# Shaping an antibody Fv against a PqqD family protein

The target was a PqqD family protein, or possibly one domain of it.

Target sequence: MFMGYDIISKKPLKSPNLKIIDHIGTFYGTVNGEKLWEVDKVAWEILKMCDGEKTVDQIIWGVSKKFQIDMEEIKPIVLAVVDELKRIDFVDLLD

The site examined here consisted mostly of helices, with adjoining loops, and mixed aliphatic with acidic side chains. The binder was an antibody Fv.

Starting sequences: VH: QVHLVQSGAEVKKPGASVKVSCKASGYTFNAFIAHWVRQAPGQRLEWMGWIFISFSATRYSQKFQDRVTITRDTSASTAYMELSSLRSEDTAVYYCALRPVGRDPEKRLIWGQGTMVTVSS VL: DIVMTQSPDSLAVSLGERATINCKSSQNLLHPDEGKQLLAWYQQKPGQPPKLLFYWGSTRASGVPDRFSGSGSGTDFTLTISSLQAEDVAVYYCHQRQWSALTFGGGTKVEIK

Computed backbone of the complex, before any changes:
Amino acid sequence: MFMGYDIISKKPLKSPNLKIIDHIGTFYGTVNGEKLWEVDKVAWEILKMCDGEKTVDQIIWGVSKKFQIDMEEIKPIVLAVVDELKRIDFVDLLD
Amino acid sequence: QVHLVQSGAEVKKPGASVKVSCKASGYTFNAFIAHWVRQAPGQRLEWMGWIFISFSATRYSQKFQDRVTITRDTSASTAYMELSSLRSEDTAVYYCALRPVGRDPEKRLIWGQGTMVTVSS
Amino acid sequence: DIVMTQSPDSLAVSLGERATINCKSSQNLLHPDEGKQLLAWYQQKPGQPPKLLFYWGSTRASGVPDRFSGSGSGTDFTLTISSLQAEDVAVYYCHQRQWSALTFGGGTKVEIK
Repeated sequence: MFMGYDIISKKPLKSPNLKIIDHIGTFYGTVNGEKLWEVDKVAWEILKMCDGEKTVDQIIWGVSKKFQIDMEEIKPIVLAVVDELKRIDFVDLLD
Repeated sequence: QVHLVQSGAEVKKPGASVKVSCKASGYTFNAFIAHWVRQAPGQRLEWMGWIFISFSATRYSQKFQDRVTITRDTSASTAYMELSSLRSEDTAVYYCALRPVGRDPEKRLIWGQGTMVTVSS
Repeated sequence: DIVMTQSPDSLAVSLGERATINCKSSQNLLHPDEGKQLLAWYQQKPGQPPKLLFYWGSTRASGVPDRFSGSGSGTDFTLTISSLQAEDVAVYYCHQRQWSALTFGGGTKVEIK
């Protein structure tokens, strides 16, 4: 059984402390000002969908549609990105 | 078309680490999943892990998760695989394999040429 | 993790005869949303990276001769070479990508009898 997919029904919400900096077309994020994380266009589109209302499953579909990438290709990517966003405190996962 | 060039062969002693690079040309690097796969002499292809290059999100094989680190440098269009605490059984050819996101109906992996890593006393 | 099991480990076949390679998966490879078998076949010759033969179980990659065919569904898949040629001597791998991991079978070495 594939581990780590138990978040599919969670609703990621951007942290209120998250700041996004657009530096000449490259996005950076930080929650505390101490460390900057590069956020490219694909990860940025995922992050924009983290509104506390969409499930991860809905985000997967939205990213698939926006970038015209098959669901089977994009699903593990979105799951891994959301896991990382949670780890670095850019999002909280709501029920 | 994306073309991959891996760093050259390495000879290492047990207990050391090795870092293999995989440079992509011909396309924007950050739109790929980079896989690392190895093949010891006479053995099957063995998946080690992958990185989504656009955002340093990774997944590792359970076998290697304690010893492998996969990273990327988007400015150099390069993915890296580092394997630590080398043992003689880590002697193998190490491949990077990129999966272009989106446009390949065949879902073809693009393979690097391979990097031989020999671990010997 | 998905386990891929190939049989046989090696196969000796006379030129012009049929070679049959089997692959079993520990999990169903039918993608429920896409309706596709997430199984591929690769050919690998010494000193070379693998070359794609089939994807989605039975769909031929470009440049693959018509003597090769892929079949099967779910957990049981078959690669067939209808008339073995000298250039078909290689190791053949089944490969799944249902999840992000690349899982390969143990390989089947095909030789001329």

Binder residues carry H: for the heavy chain or L: for the light chain, and target residues have no prefix. Numbering is sequential along each chain. All structures, and all gains, losses and neutral effects, were computational estimates rather than measurements. Each step altered the running best, initially the starting design.

## Step 1: H:S54->R and H:S56->I

Two CDR-H2 serines became bulkier residues. Their original contacts were unknown, because the starting design could not be placed reliably on the target. Together, the changes weakened the predicted interaction and were dropped. The variant's placement was also uncertain, leaving no structural explanation.

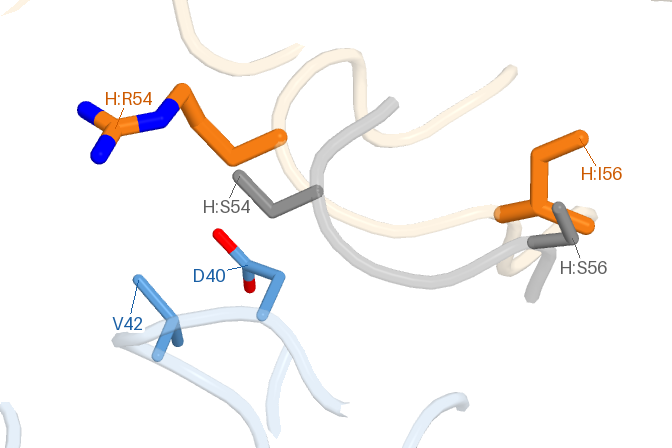
H:S54->R and H:S56->I near D40 and V42, with old side chains gray, new ones orange and target residues blue. Throughout, dashed lines are the polar contacts of just the one model drawn; the text counts only contacts that most of the models share.

## Step 2: H:R103->D

This change reversed the charge of a CDR-H3 arginine with no established partner. The resulting sequence was predicted to bind more loosely and was set aside. Added negative charge may have suited the acidic site poorly, but no dependable structure supported that idea.

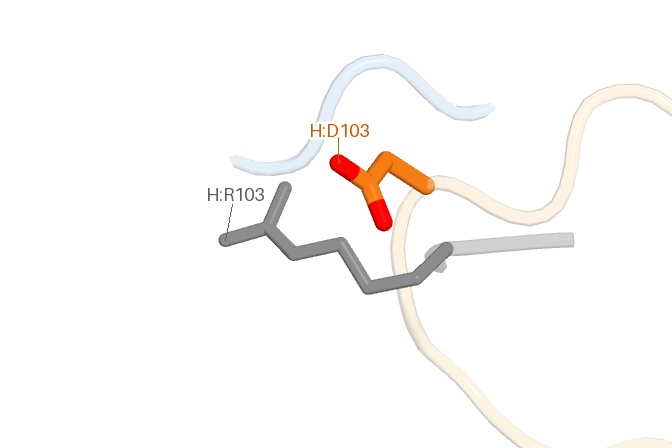
H:R103->D, with the old binder laid onto the new pose and no target residue close enough to draw.

## Step 3: L:R97->N

A CDR-L3 arginine, its contacts likewise unknown, became a shorter, neutral asparagine. In the model, this made the Fv bind worse, so arginine stayed. The binding geometry remained unresolved, as did the cause.

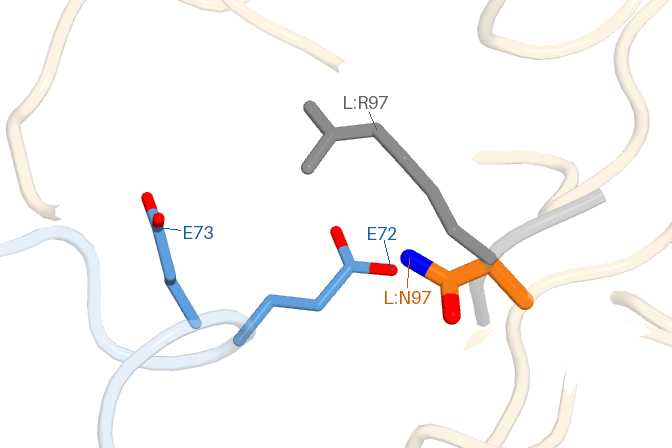
L:R97->N, shown with target residues E72 and E73.

## Step 4: H:R59->K

Lysine replaced a CDR-H2 arginine that had no assignable contacts, preserving its charge. The variant's computed affinity came out behind the running best. Although its placement was uncertain, the loss suggested that arginine's reach or flat guanidinium group mattered beyond charge alone.

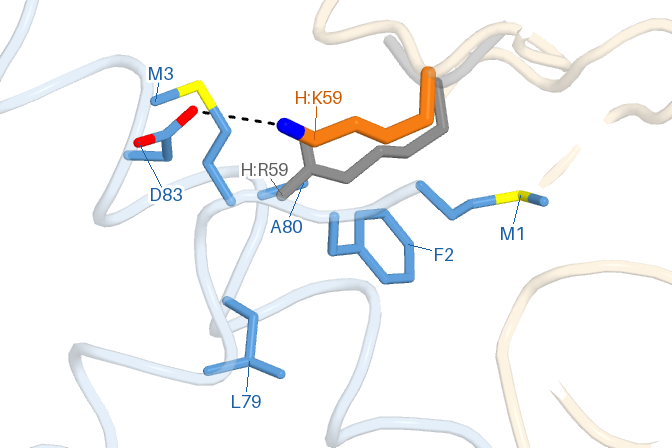
H:R59->K with target residues including F2, A80 and D83.

## Step 5: H:F55->W

A CDR-H2 phenylalanine with undetermined neighbours became the larger tryptophan. This binder underperformed the running best in predicted binding and was discarded. No trustworthy complex emerged to show why the bigger ring did less well.

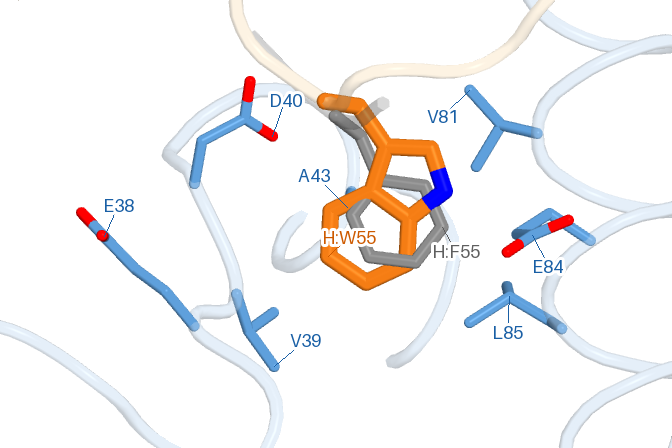
H:F55->W with target residues including V39, A43, V81 and L85.

## Step 6: H:S54->G and L:W99->N

A CDR-H2 serine lost its side chain, and a CDR-L3 tryptophan became asparagine; neither had known contacts. Per the model, the pair probably enhanced recognition greatly, and the variant became the running best.

The Fv now had a credible position on the target. H:G54 grazed E38 and D40, while L:N99 made no persistent contact. Glycine may have let CDR-H2 settle against that loop, or removing tryptophan may have cleared an obstruction. The two effects could not be separated.

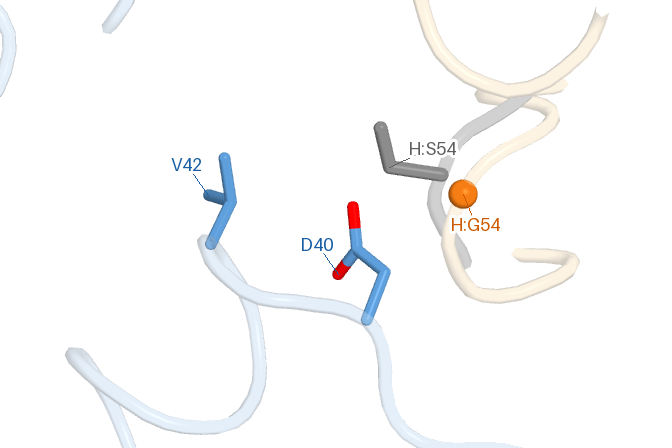
H:S54->G beside target residues D40 and V42.

## Step 7: H:F52->L and L:S100->F

Leucine replaced H:F52, which lay against V42, I77 and V81, and phenylalanine replaced L:S100, which rested on P76. The combination sharply weakened the predicted interaction and was rejected. The complex lost its defined arrangement, perhaps through poorer filling of the hydrophobic patch, crowding at P76, or both.

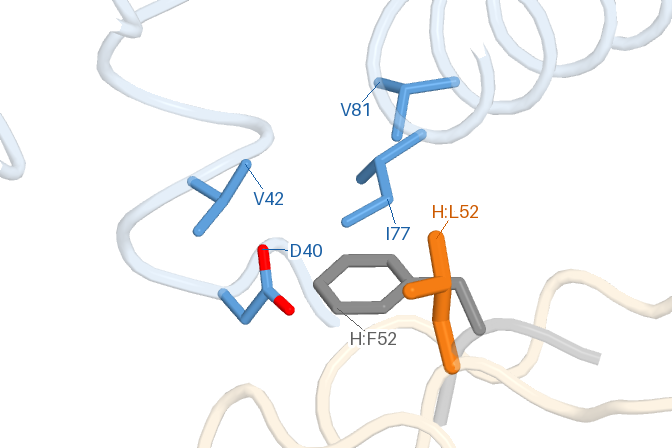
H:F52->L with target residues D40, V42, I77 and V81.

## Step 8: H:G54->I and H:S56->G

Isoleucine replaced the glycine skimming E38 and D40, while glycine replaced a serine that brushed E84. This sequence was expected to bind far more loosely and was not kept. It could no longer be positioned reliably. A branched side chain at H:54 plausibly obstructed close approach, although that change was not tested alone.

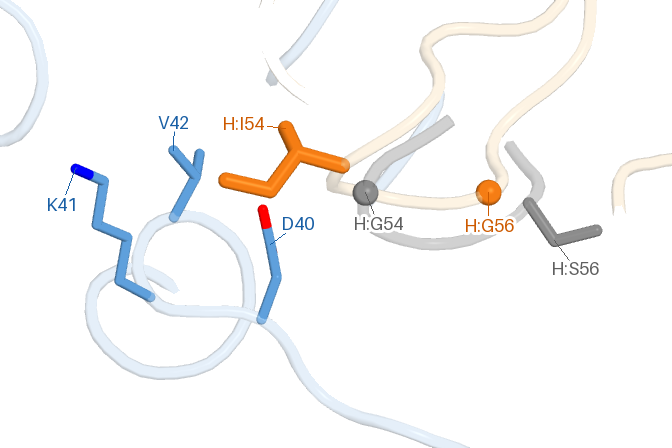
H:G54->I and H:S56->G near D40, K41 and V42, with the variant laid onto the earlier design's pose.

## Step 9: H:F52->L, H:S56->N, H:V101->L and L:S100->L

Leucines replaced H:F52 on V42, I77 and V81, H:V101 on I69, and L:S100 on P76. H:S56, at the edge of E84, became asparagine. These changes made the modelled binding worse, and none was retained.

H:L52 reached only I77, and H:F55 lost its contact with V39. The other altered positions kept their partners, L:L100 added I77, and H:R99 gained a salt bridge to E73. These gains apparently failed to offset thinner packing by CDR-H2.

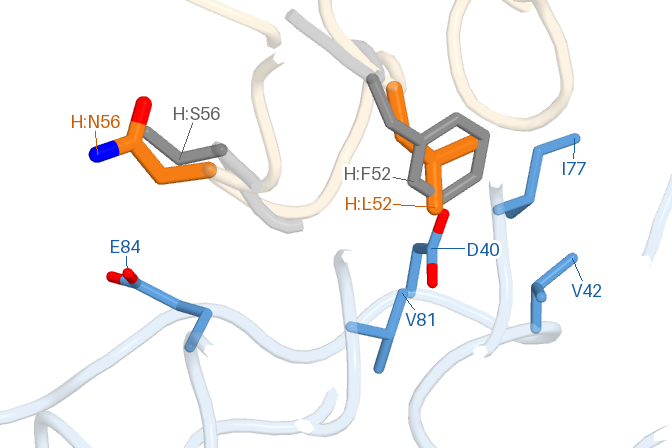
H:F52->L and H:S56->N with D40, V42, I77, V81 and E84.

## Step 10: H:F55->K, H:S56->G, H:A57->L and H:K107->G

Lysine replaced H:F55, which nestled among V39, A43, V81, E84, L85 and I88. Leucine replaced H:A57 on A80 and V81. Glycines replaced H:S56, near E84, and H:K107, which formed a salt bridge with E73. Predicted affinity came out far behind the running best.

No reliable placement survived. Putting a charge into a largely nonpolar hollow was a likely cost, though crowding at H:57 or the added glycines could have contributed.

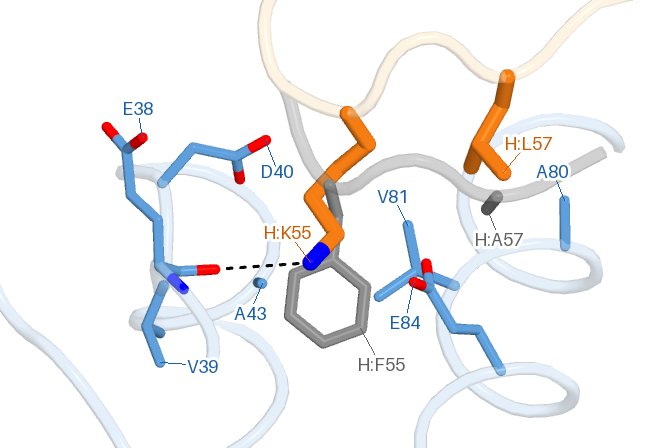
H:F55->K and H:A57->L with target residues including V39, A43, A80 and V81.

## Step 11: H:K107->H and L:S100->A

The lysine paired with E73 became histidine, and the serine on P76 became alanine. This Fv fell short of the running best in computed binding.

L:A100 still met P76, whereas H:H107 only grazed D70 and E73. The mostly neutral histidine may have engaged E73 too weakly in this setting, but the missing serine hydroxyl could also have mattered.

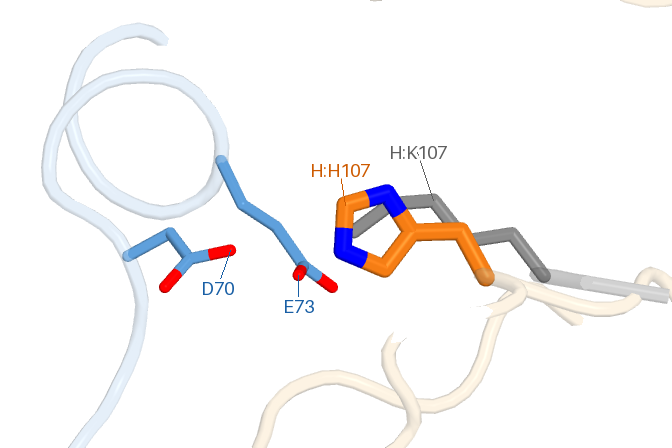
H:K107->H beside target residues D70 and E73.

## Step 12: L:E34->R

A CDR-L1 glutamate with no lasting target contact became arginine. According to the model, this probably left recognition much as it was, and the running best stood. L:R34 did form a salt bridge with D70. Such pairs can yield little when their attraction merely repays the cost of displacing water and ordering a flexible side chain.

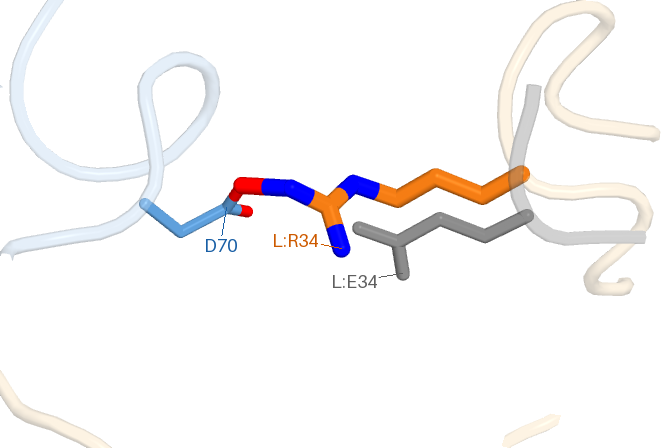
L:E34->R beside target residue D70.

## Step 13: H:F52->Y

A hydroxyl was added to the ring lying on V42, I77 and V81. This single change greatly strengthened the predicted interaction and was carried forward.

H:Y52 preserved those contacts while also resting against D40 and hydrogen-bonding to it. Elsewhere, H:R59 gained contact with the target's F2. Tyrosine probably suited this boundary because its ring covered the nonpolar patch while its hydroxyl reached the neighbouring acid.

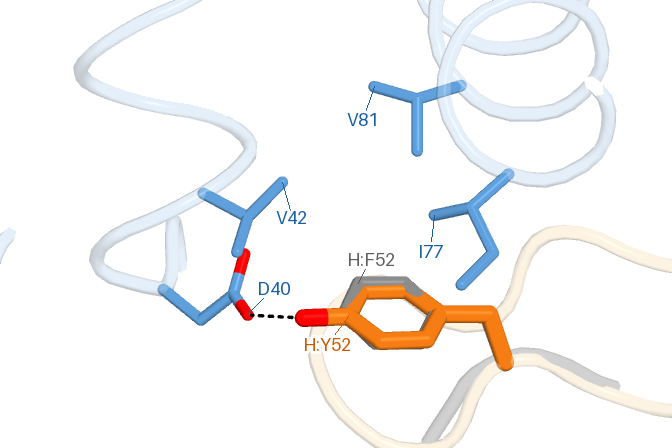
H:F52->Y with target residues D40, V42, I77 and V81.

## Step 14: H:A34->I, H:S56->G, H:K107->H and L:E34->Y

Before these changes, H:A34 had no regular target partner, H:S56 brushed E84, H:K107 paired with E73, and L:E34 now sat near the like-charged D70. The new sequence was predicted to bind about as tightly and was not adopted.

H:H107 hydrogen-bonded to E73 and L:Y34 leaned on E72, while H:I34 and H:G56 made no stable contact. The hydrogen bond from H:R103 to Q68 shifted to that residue's backbone. Gains and losses may have cancelled.

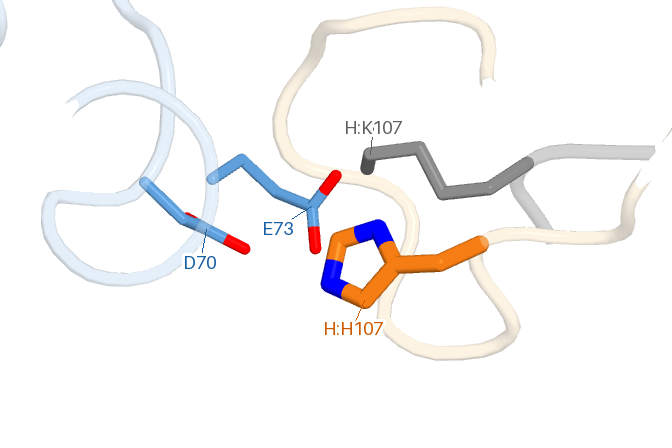
H:K107->H shown with D70 and E73.

## Step 15: H:A31->L, H:S56->G, H:D104->S and L:E34->R

Neither H:A31 in CDR-H1 nor H:D104 in CDR-H3 had a consistent target contact; H:S56 skimmed E84, and L:E34 lay near D70. Replacing all four made the Fv bind better in the model, giving a new running best.

H:L31 lightly touched V42 and I69, and L:R34 formed a salt bridge with D70. H:G56 and H:S104 had no steady partners. H:R99 took over from H:K107 in pairing with E73, and H:R103 lost its hydrogen bond to Q68. A more positive binder plausibly suited the acidic site, but no single change could be credited.

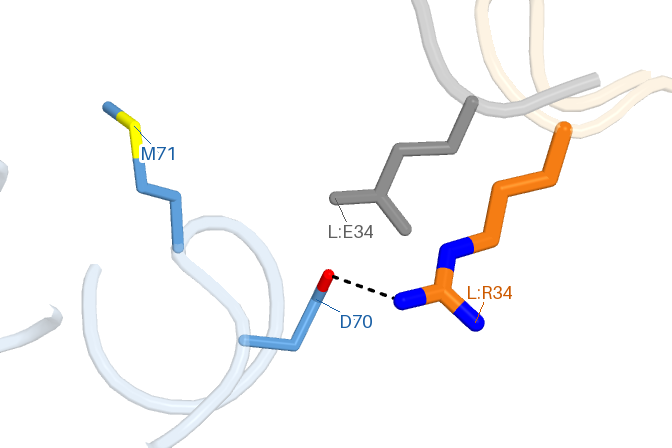
L:E34->R with target residues D70 and M71.

## Step 16: L:R34->N

The arginine paired with D70 became asparagine. Computed affinity came out roughly even with the running best, which kept arginine. L:N34 had no lasting contact, while H:K107 returned to lie against E73. As in step 12, the D70 salt bridge appeared to contribute little.

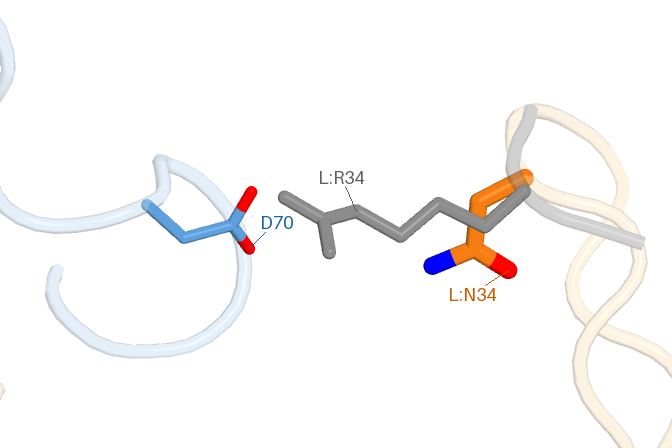
L:R34->N beside target residue D70.

## Step 17: H:L31->I

The leucine just reaching V42 and I69 became its isomer, isoleucine. This binder approximately matched the running best in predicted binding, and leucine stayed. H:I31 fitted against K41, V42, F67 and I69, so the broader contact did not explain the neutral result.

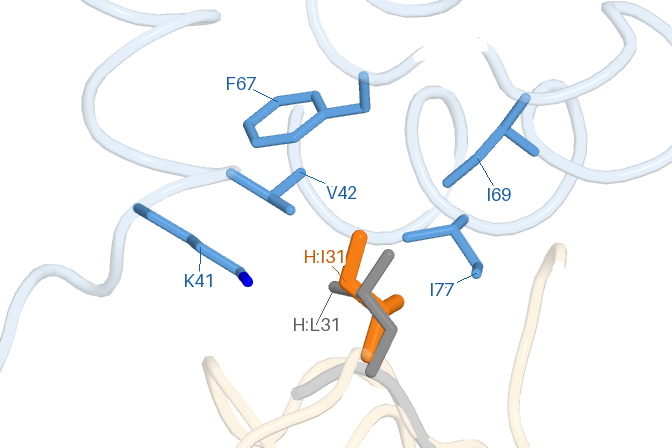
H:L31->I with target residues K41, V42, F67, I69 and I77.

## Step 18: H:I33->V, H:Y52->R, H:F55->L and H:R59->I

H:I33 had rested on I77, and H:Y52 had linked D40 with the nonpolar patch. H:F55 had filled the hollow around V39, A43, V81 and L85, while H:R59 had crossed A80 to pair with D83. Per the model, replacing them probably impaired recognition severely, and the variant was discarded.

Its position on the target became uncertain. Losing both aromatic rings and a salt bridge while shortening H:I33 likely dismantled the central interface, though the individual costs were unknown.

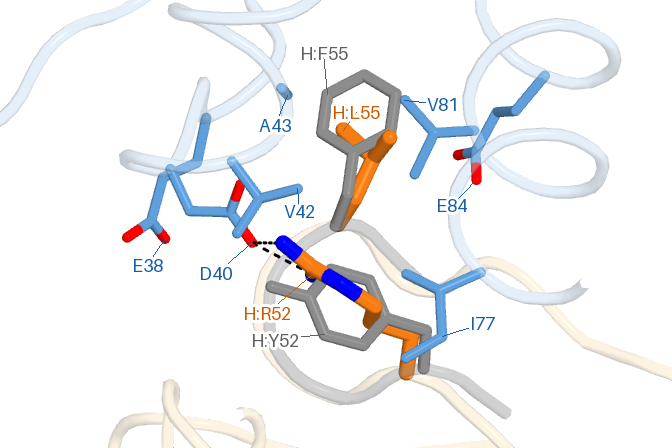
H:F55->L and H:Y52->R with target residues including D40, V42, A43, I77 and V81.

## The resulting design

The overall best was the design from step 15, predicted to bind far better than the start and with a well-defined modelled interface. It carried H:S54->G and L:W99->N from step 6, H:F52->Y from step 13, and H:A31->L, H:S56->G, H:D104->S and L:E34->R from step 15.

Final sequences: VH: QVHLVQSGAEVKKPGASVKVSCKASGYTFNLFIAHWVRQAPGQRLEWMGWIYIGFGATRYSQKFQDRVTITRDTSASTAYMELSSLRSEDTAVYYCALRPVGRSPEKRLIWGQGTMVTVSS VL: DIVMTQSPDSLAVSLGERATINCKSSQNLLHPDRGKQLLAWYQQKPGQPPKLLFYWGSTRASGVPDRFSGSGSGTDFTLTISSLQAEDVAVYYCHQRQNSALTFGGGTKVEIK

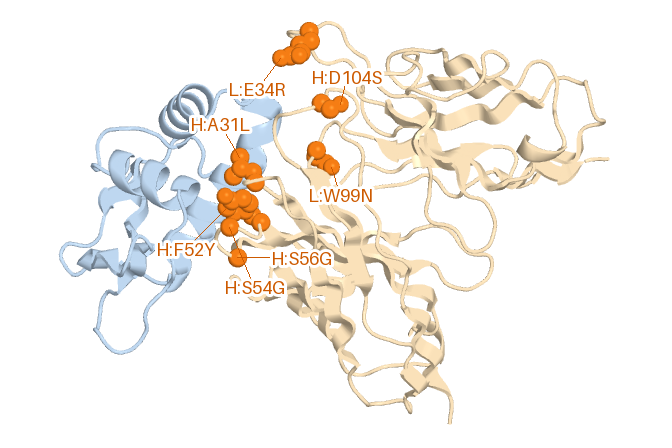
The whole final complex, with the target pale blue, the binder pale orange and side chains differing from the start as orange spheres.

## What the target wanted from a binder

The predictions favored an interface centred on two CDR-H2 aromatics. Tyrosine at H:52 covered V42, I77 and V81 while hydrogen-bonding to D40, and gave the only gain traceable to a single change. Phenylalanine at H:55 occupied the hollow formed by V39, A43, V81 and L85. Small neighbours, glycine at H:54 and alanine at H:57, probably allowed close approach. H:I33, H:W50, H:V101 and the small L:S100 extended the packing across I69, P76, I77 and A80.

Around this core, the favored design met acids with arginines: H:R59 paired with D83, H:R99 with E73, and L:R34 with D70. The backbone of H:G102 also hydrogen-bonded to E73. Not every contact paid, since neither the D70 salt bridge nor fuller packing at H:31 improved predicted binding alone.

The predictions disfavored variants with leucine or a charged residue at H:52 or H:55, or with bulk at H:54, H:57 or L:100, although all of that evidence came from combined changes. In the starting design, they also disfavored tryptophan at H:55, lysine at H:59, aspartate at H:103 and asparagine at L:97. Overall, they favored snug aromatic packing on the helices, small residues beside the rings, and a hydrogen-bond donor within reach of D40.